Client: My target is an arthropod cytochrome b5, a small haem protein that carries electrons. I am starting from a nanobody.

Target sequence: MAQNDTKTYTLEEVSKHNEKKSVWLLIHDGVYDVTKFLEEHPGGEEVLIEQAGRDATESFEDVGHSSDARDLMSQYKIGELCEEDKKKTKKIQKKSCEIM

Starting nanobody: QVQLQESGGGLVQAGGSLRLSCAASGRTSYIASMAWFRQTPGKEREFVAAIDKLFGAPLYADSVKGRLTISRGNAKNTVSLQMNVLKPDDTAVYYCAAWRFSNGVSEYYWGQGTQVTVSS

Predicted complex (target, then binder):
Amino acid sequence: MAQNDTKTYTLEEVSKHNEKKSVWLLIHDGVYDVTKFLEEHPGGEEVLIEQAGRDATESFEDVGHSSDARDLMSQYKIGELCEEDKKKTKKIQKKSCEIM
Amino acid sequence: QVQLQESGGGLVQAGGSLRLSCAASGRTSYIASMAWFRQTPGKEREFVAAIDKLFGAPLYADSVKGRLTISRGNAKNTVSLQMNVLKPDDTAVYYCAAWRFSNGVSEYYWGQGTQVTVSS
Repeated sequence: MAQNDTKTYTLEEVSKHNEKKSVWLLIHDGVYDVTKFLEEHPGGEEVLIEQAGRDATESFEDVGHSSDARDLMSQYKIGELCEEDKKKTKKIQKKSCEIM
Repeated sequence: QVQLQESGGGLVQAGGSLRLSCAASGRTSYIASMAWFRQTPGKEREFVAAIDKLFGAPLYADSVKGRLTISRGNAKNTVSLQMNVLKPDDTAVYYCAAWRFSNGVSEYYWGQGTQVTVSS
């Protein structure tokens, strides 16, 4: 039925979360807060910070994930990119959405 | 609830190579990373390498950089440790570990260990 309580974020808002204290990733228009992932294990910090605050879809998919990795990622999802900032081909950004 | 099975240990001459493998089974959902640690008698367990689940990014202890390589294995929830140019100082029991994180709760699991012995 209805699944409409998804929070939306702008690219500008996502881009601010690119430091060890707050790390957000954009994957397939989903916004993920992976700050606790960094806190809970020793691997991945360099790559996650490098991808933080921007679109990490290509890097994420290049790993060739199984359903288990996608299930893990789902627990960090906090929302989606707003409609104005959504990518059709991952290469076109016309303007930022308004911040809610 | 997570079981870790190491394999690939053994005796090898200095300068030689070994490949360790670890497979996780049981409640493997939400494993966030897997790692290798090692321990010699009378010393604390030492971090060797870890790899994250999401980006497959490795992290190494300084003492092993350039000689040991952690990677994802072919099977789900499997990691490998390729060990090259082995030194007598690498002699230790190597333990596989997994970090599982779900709903704000961290869980850590350890294997039984596999012996690596490097002779002169």

Where is the site?

Consultant: It spans several target helices and the loop from His41 to Gly44. Numbering runs sequentially along each chain, not by an antibody scheme. All structures and binding effects here are computed, not measured. Each mutant is compared with the parent, the best nanobody so far.

Client: Binder Tyr30 in CDR1 rests on target Asp71, Leu72 and Gln75, and Gly56 in CDR2 grazes target Val63. Rate Y30F/G56S as positive, negative or null for affinity.

Consultant: Negative, by prediction. No reliable bound structure emerges, and this mutant cannot separate the two edits.

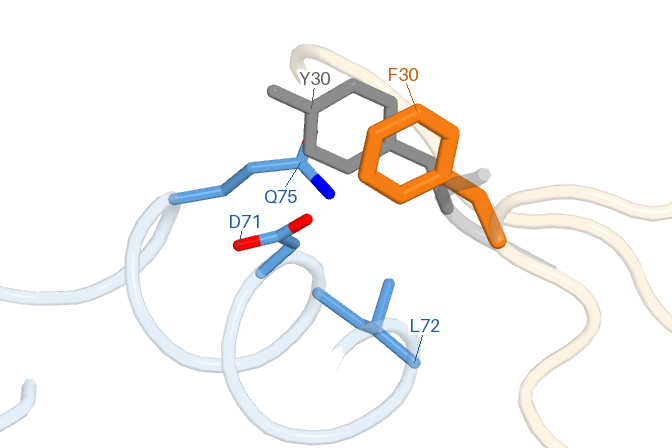
Y30F near Asp71, Leu72 and Gln75, with the old side chain gray, the new one orange and target residues blue. The close-ups each come from a single predicted structure, whose polar contacts are dashed; the description keeps to bonds found in a majority of the models.

Client: Ser106 in CDR3 hydrogen-bonds to target Glu40. Categorise G56T/S106R, which also replaces the glycine beside target Val63.

Consultant: Affinity-reducing, in the model. The pose is again uncertain. Both mutants replace Gly56, which is suggestive but not conclusive.

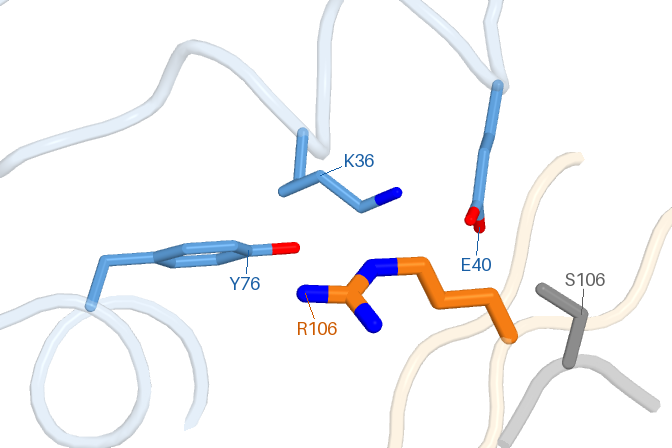
S106R with target Lys36, Glu40 and Tyr76.

Client: Leu59 in CDR2 lies against target Gly43, and Ser102 in CDR3 brushes target Gln75. Does L59K/S102Y bind less well than the parent?

Consultant: No, it is predicted to bind better and becomes the parent. Lys59 forms a salt bridge with target Glu45, while Tyr102 remains peripheral. Binder Ala57 also gains a backbone hydrogen bond to target Gly44. Charge pairing is a plausible reason, though neither edit is isolated.

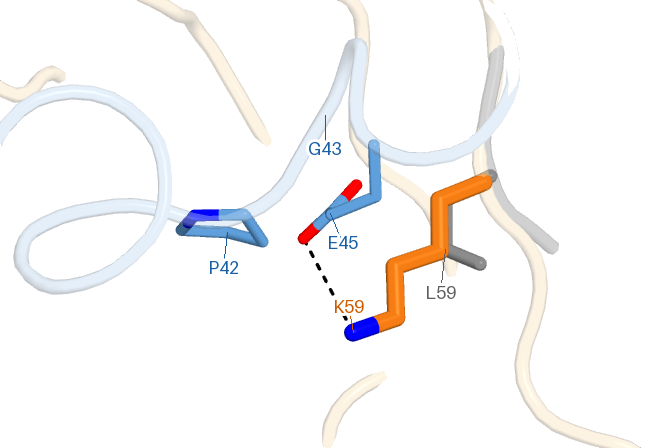
L59K with target Pro42, Gly43 and Glu45.

Client: Besides that backbone bond, Ala57 nestles against target Gly44 and Val47. Could A57K weaken the interaction?

Consultant: Yes, the prediction is weaker binding. Lysine keeps Val47 but loses Gly44, hydrogen bond included. Its long side chain probably hinders the backbones' close approach.

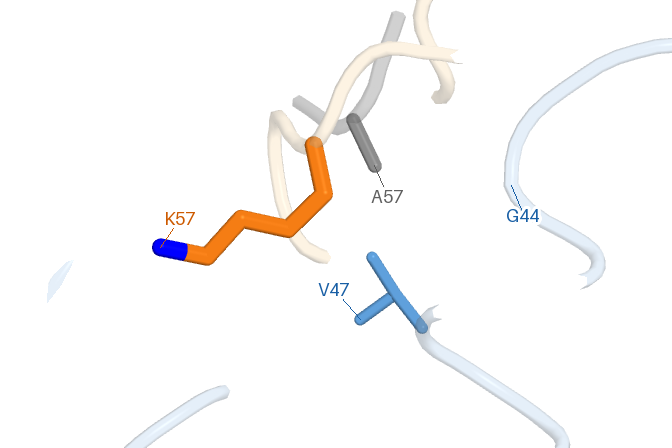
A57K with target Gly44 and Val47.

Client: Would Y30F alone, at the ring on target Asp71, Leu72 and Gln75, be a step backward?

Consultant: No, the model has it standing still, so the parent stays. Phenylalanine keeps all three contacts, suggesting the hydroxyl is dispensable. That shifts suspicion for the earlier loss toward G56S.

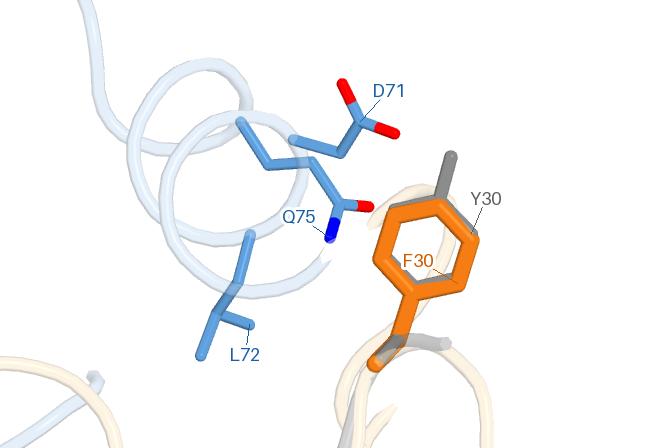
Y30F with target Asp71, Leu72 and Gln75.

Client: Leu54 in CDR2 sits among target Phe37, Leu72 and Met73, its backbone bonded to His65. Rate Y30T/L54F, which also removes the ring near target Leu72.

Consultant: Negative, most likely, with no dependable pose predicted. Threonine may cover too little surface, or phenylalanine may crowd leucine's pocket.

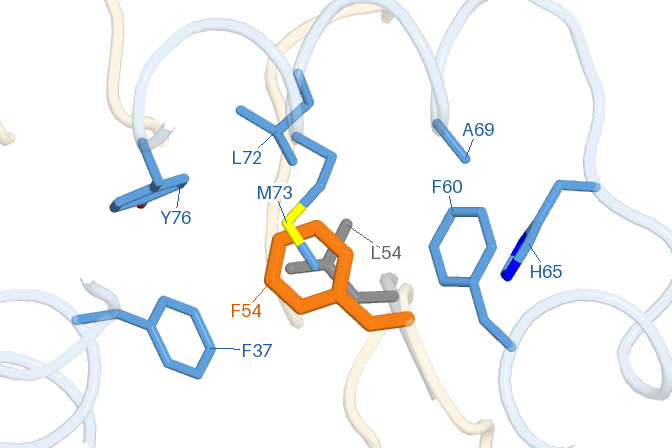
L54F with target Phe37, Phe60, Leu72 and Met73.

Client: Trp99 in CDR3 covers target His41 and Pro42. Categorise L54Y/W99T, which also changes that pocket leucine.

Consultant: Strongly affinity-reducing, as computed, and the binding mode is unresolved. Putting a bulky polar ring in a hydrophobic pocket and stripping away tryptophan's broad face could each contribute.

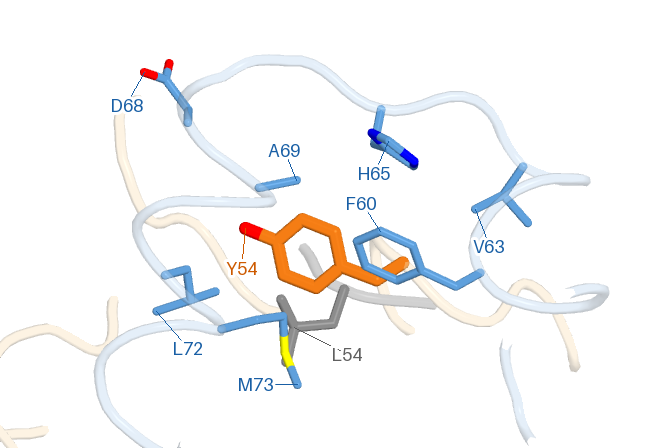
L54Y with target Phe60, His65, Leu72 and Met73.

Client: Ala50 in CDR2 touches target Pro42. Does A50T bind less well?

Consultant: Yes, far less well in the prediction, with no trustworthy placement. The space against the proline seems too tight for a branched side chain.

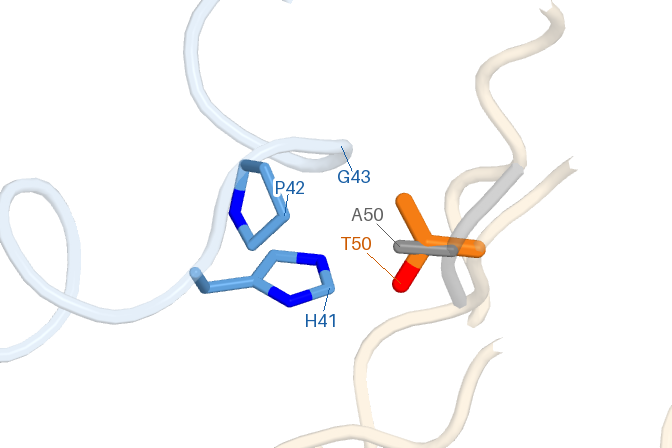
A50T with target His41, Pro42 and Gly43.

Client: Ala32 in CDR1 meets target His41 and Leu72, and Trp99 meets target His41 and Pro42. Could A32V/W99F weaken the interaction?

Consultant: Yes, it is expected to. Both positions keep their partners and Val32 adds target Phe37, but binder Tyr30 loses target Asp71. Valine may displace CDR1, or the smaller ring at 99 may cover less.

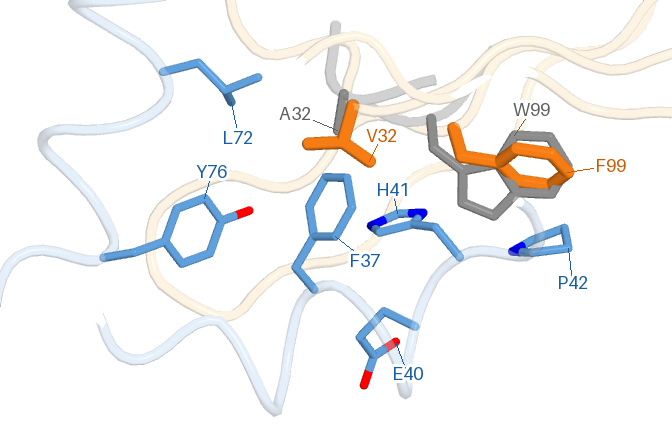
A32V/W99F with target Phe37, His41, Pro42 and Leu72.

Client: Phe101 in CDR3 leans on target Gln75 and Tyr76, with a backbone hydrogen bond to Gln75. Would F101V be a step backward?

Consultant: No, a predicted step forward, and the new parent. Valine keeps the hydrogen bond and packs against target Glu40 instead. Binder Ser106 replaces Tyr108 in bonding to Glu40's backbone. The smaller side chain may let CDR3 settle more comfortably.

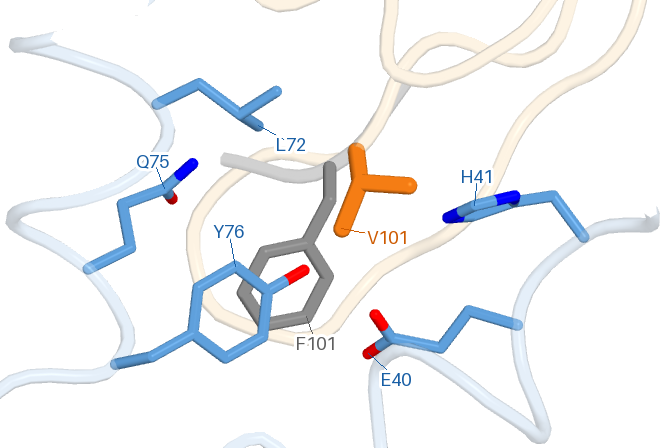
F101V with target Glu40, Gln75 and Tyr76.

Client: Ala57 still contacts target Gly44 and Val47. Rate A57K on this parent.

Consultant: Strongly negative, the model says, and now no convincing complex forms. That again suggests little room for lysine.

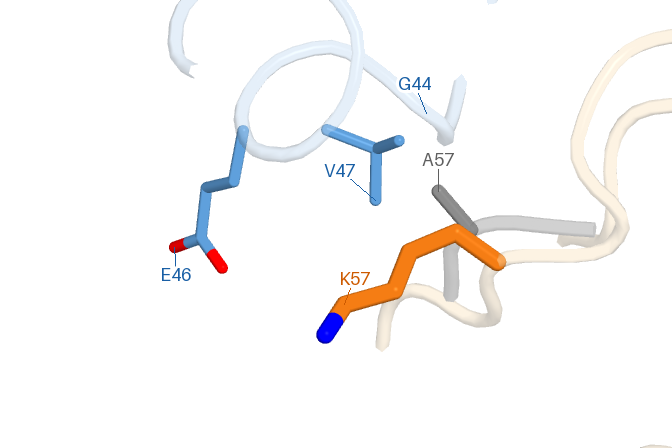
A57K with target Gly44, Glu46 and Val47.

Client: Categorise A57K/W99Y, which also changes the tryptophan over target His41 and Pro42.

Consultant: Sharply affinity-reducing, by prediction. Tyr99 hydrogen-bonds to target Glu40 but leaves Pro42, and Lys57 loses target Gly44. Since A57K alone is so costly, this says little about tyrosine.

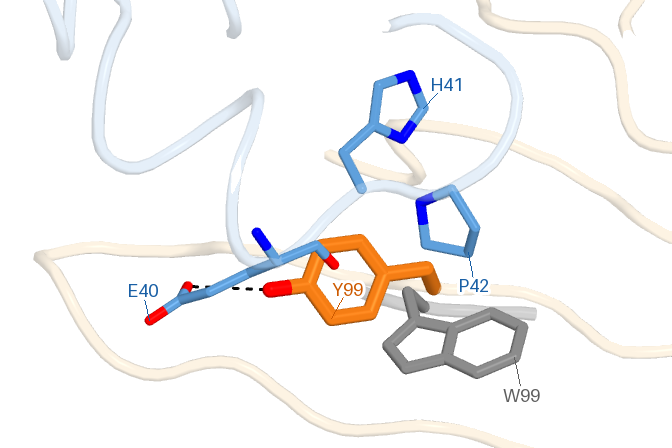
W99Y with target Glu40, His41 and Pro42.

Client: Binder Arg100 has no lasting target contact. Does W99Y/R100T, changing it and the neighbouring tryptophan, bind less well?

Consultant: Yes, modelled binding is much weaker. Tyr99 again trades target Pro42 for Glu40, Thr100 makes no stable contact, and binder Tyr30 loses all three partners. The new hydrogen bonds apparently cannot offset lost packing, though Arg100 might also support the loop.

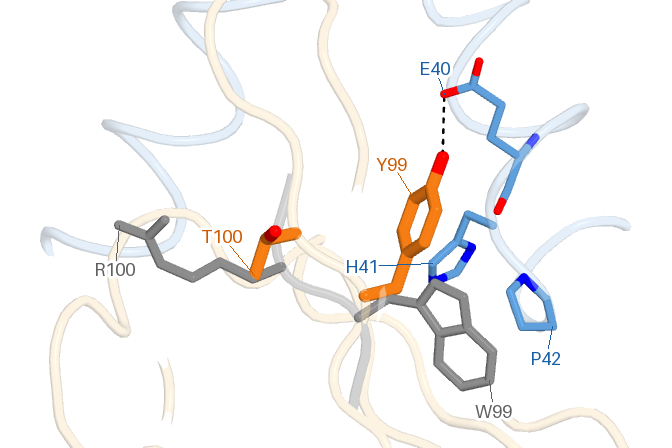
W99Y/R100T with target Glu40, His41 and Pro42.

Client: Could Y30F/A50T, changing the ring on target Leu72 and the alanine on target Pro42, weaken the interaction?

Consultant: Yes, severely, in the prediction. Phe30 keeps its contacts, but Thr50 only skims target His41 and Gly43, and binder Ser33 and Phe47 lose their links to Pro42. Given the earlier single edits, threonine is the likely cause.

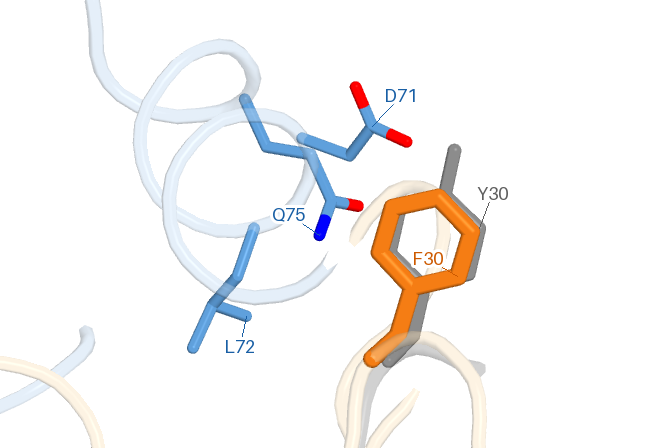
Y30F with target Asp71, Leu72 and Gln75.

Client: Would Y30F/G56D be a step backward? It changes that same ring and the glycine grazing target Val63.

Consultant: No, the computed result is a step forward, and both edits enter the parent. Phe30 holds its partners, while Asp56 makes firmer contact with Val63. Y30F alone looked neutral, so aspartate probably supplies the gain. Position 56 therefore need not be glycine.

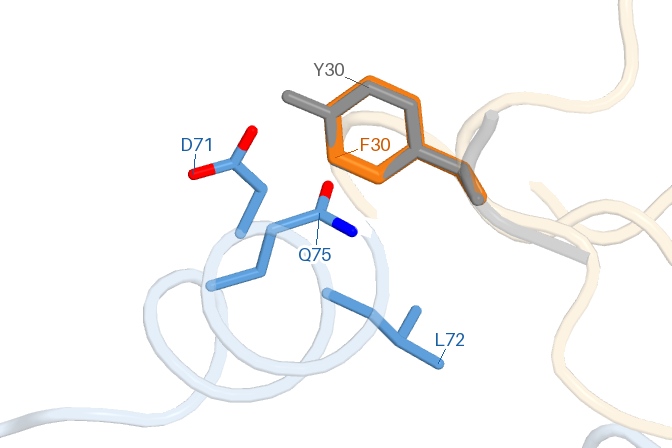
Y30F with target Asp71, Leu72 and Gln75.

Client: Phe30 now spans target Asp71, Leu72 and Gln75. Rate F30I.

Consultant: Markedly negative, as predicted. Isoleucine loses Asp71 and scarcely reaches the other two. This helix surface seems to need a flat ring, beyond mere hydrophobicity.

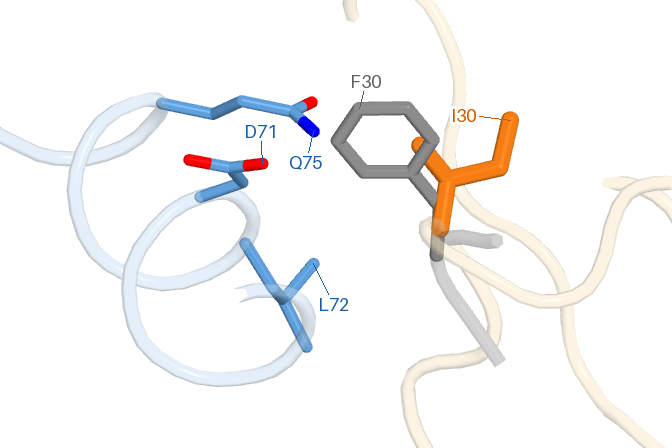
F30I with target Asp71, Leu72 and Gln75.

Client: Asp56 rests on target Val63. Categorise D56V.

Consultant: Heavily affinity-reducing, in the model. Valine keeps Val63 and adds target Ser59, but binder Ala32 and Ser33 slip off target His41. Valine's branching may strain the CDR2 turn; the local contacts do not explain the preference for aspartate.

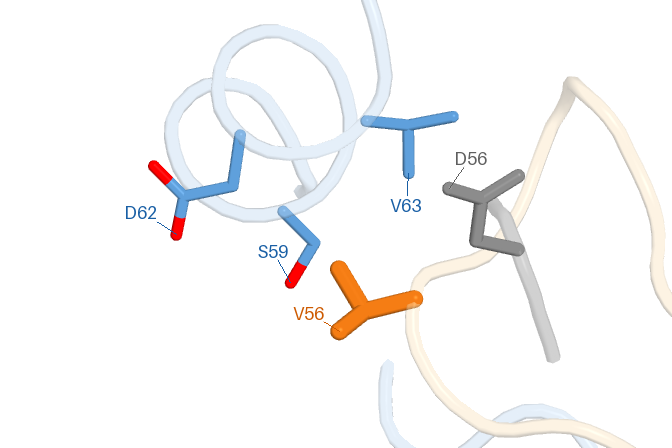
D56V with target Ser59, Asp62 and Val63.

Client: Lys59 pairs with target Glu45, while Glu107 in CDR3 has no regular target partner. Does K59L/E107Y bind less well?

Consultant: Yes, predicted binding drops. Leu59 loses the salt bridge and only brushes target Pro42 and Gly43, and Tyr107 finds no partner either. This supports the value of Lys59 without isolating it.

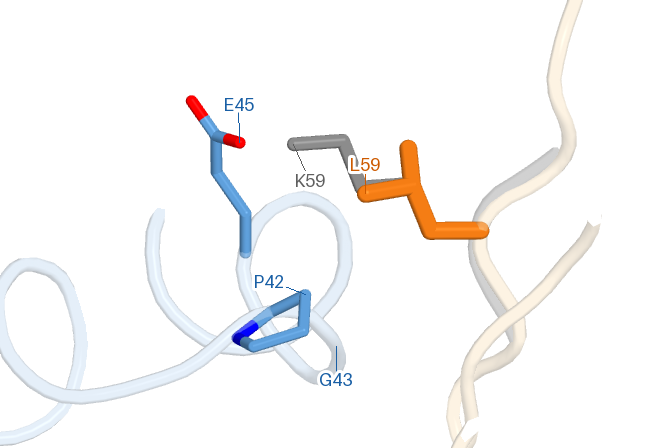
K59L with target Pro42, Gly43 and Glu45.

Client: Which design is best overall?

Consultant: The one carrying Y30F/G56D/L59K/F101V/S102Y. It is predicted to bind far better than the start, with moderate confidence in the modelled interface.

Final nanobody: QVQLQESGGGLVQAGGSLRLSCAASGRTSFIASMAWFRQTPGKEREFVAAIDKLFDAPKYADSVKGRLTISRGNAKNTVSLQMNVLKPDDTAVYYCAAWRVYNGVSEYYWGQGTQVTVSS

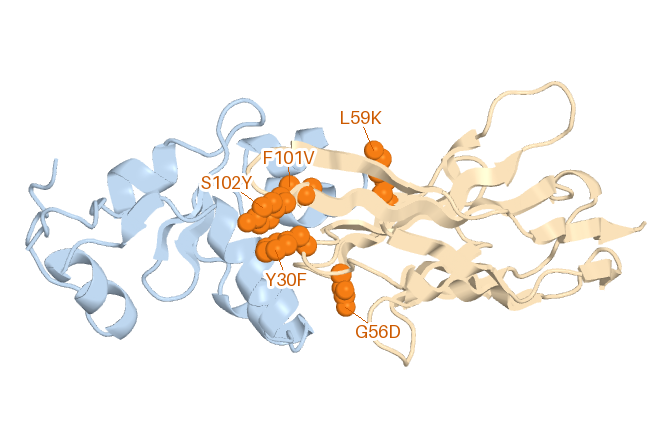
The final complex, with the target pale blue, the binder pale orange and side chains that differ from the start as orange spheres.

Client: What does this target want from a binder?

Consultant: The predictions favor a hydrophobic core supplied by CDR2. Binder Leu54 and Phe55, the latter never varied, fill a pocket lined by target Leu25, Phe37, Val47, Leu48, Phe60, Leu72 and Met73. Around it they favor an aromatic ring at binder position 30 against target Leu72, Trp99 over target His41 and Pro42, and small alanines at 50 and 57 beside target Pro42 and Gly44. At the edges, they favor Lys59 facing target Glu45, Asp56 against target Val63, and compact Val101 near target Glu40.

They disfavor isoleucine at 30, threonine at 50, valine at 56 and lysine at 57. Rings at 54 and smaller residues at 99 also look unfavorable, though those appear only in paired edits. Extra contacts are no guarantee of a predicted gain, especially when packing on the target's His41 to Gly44 loop is lost.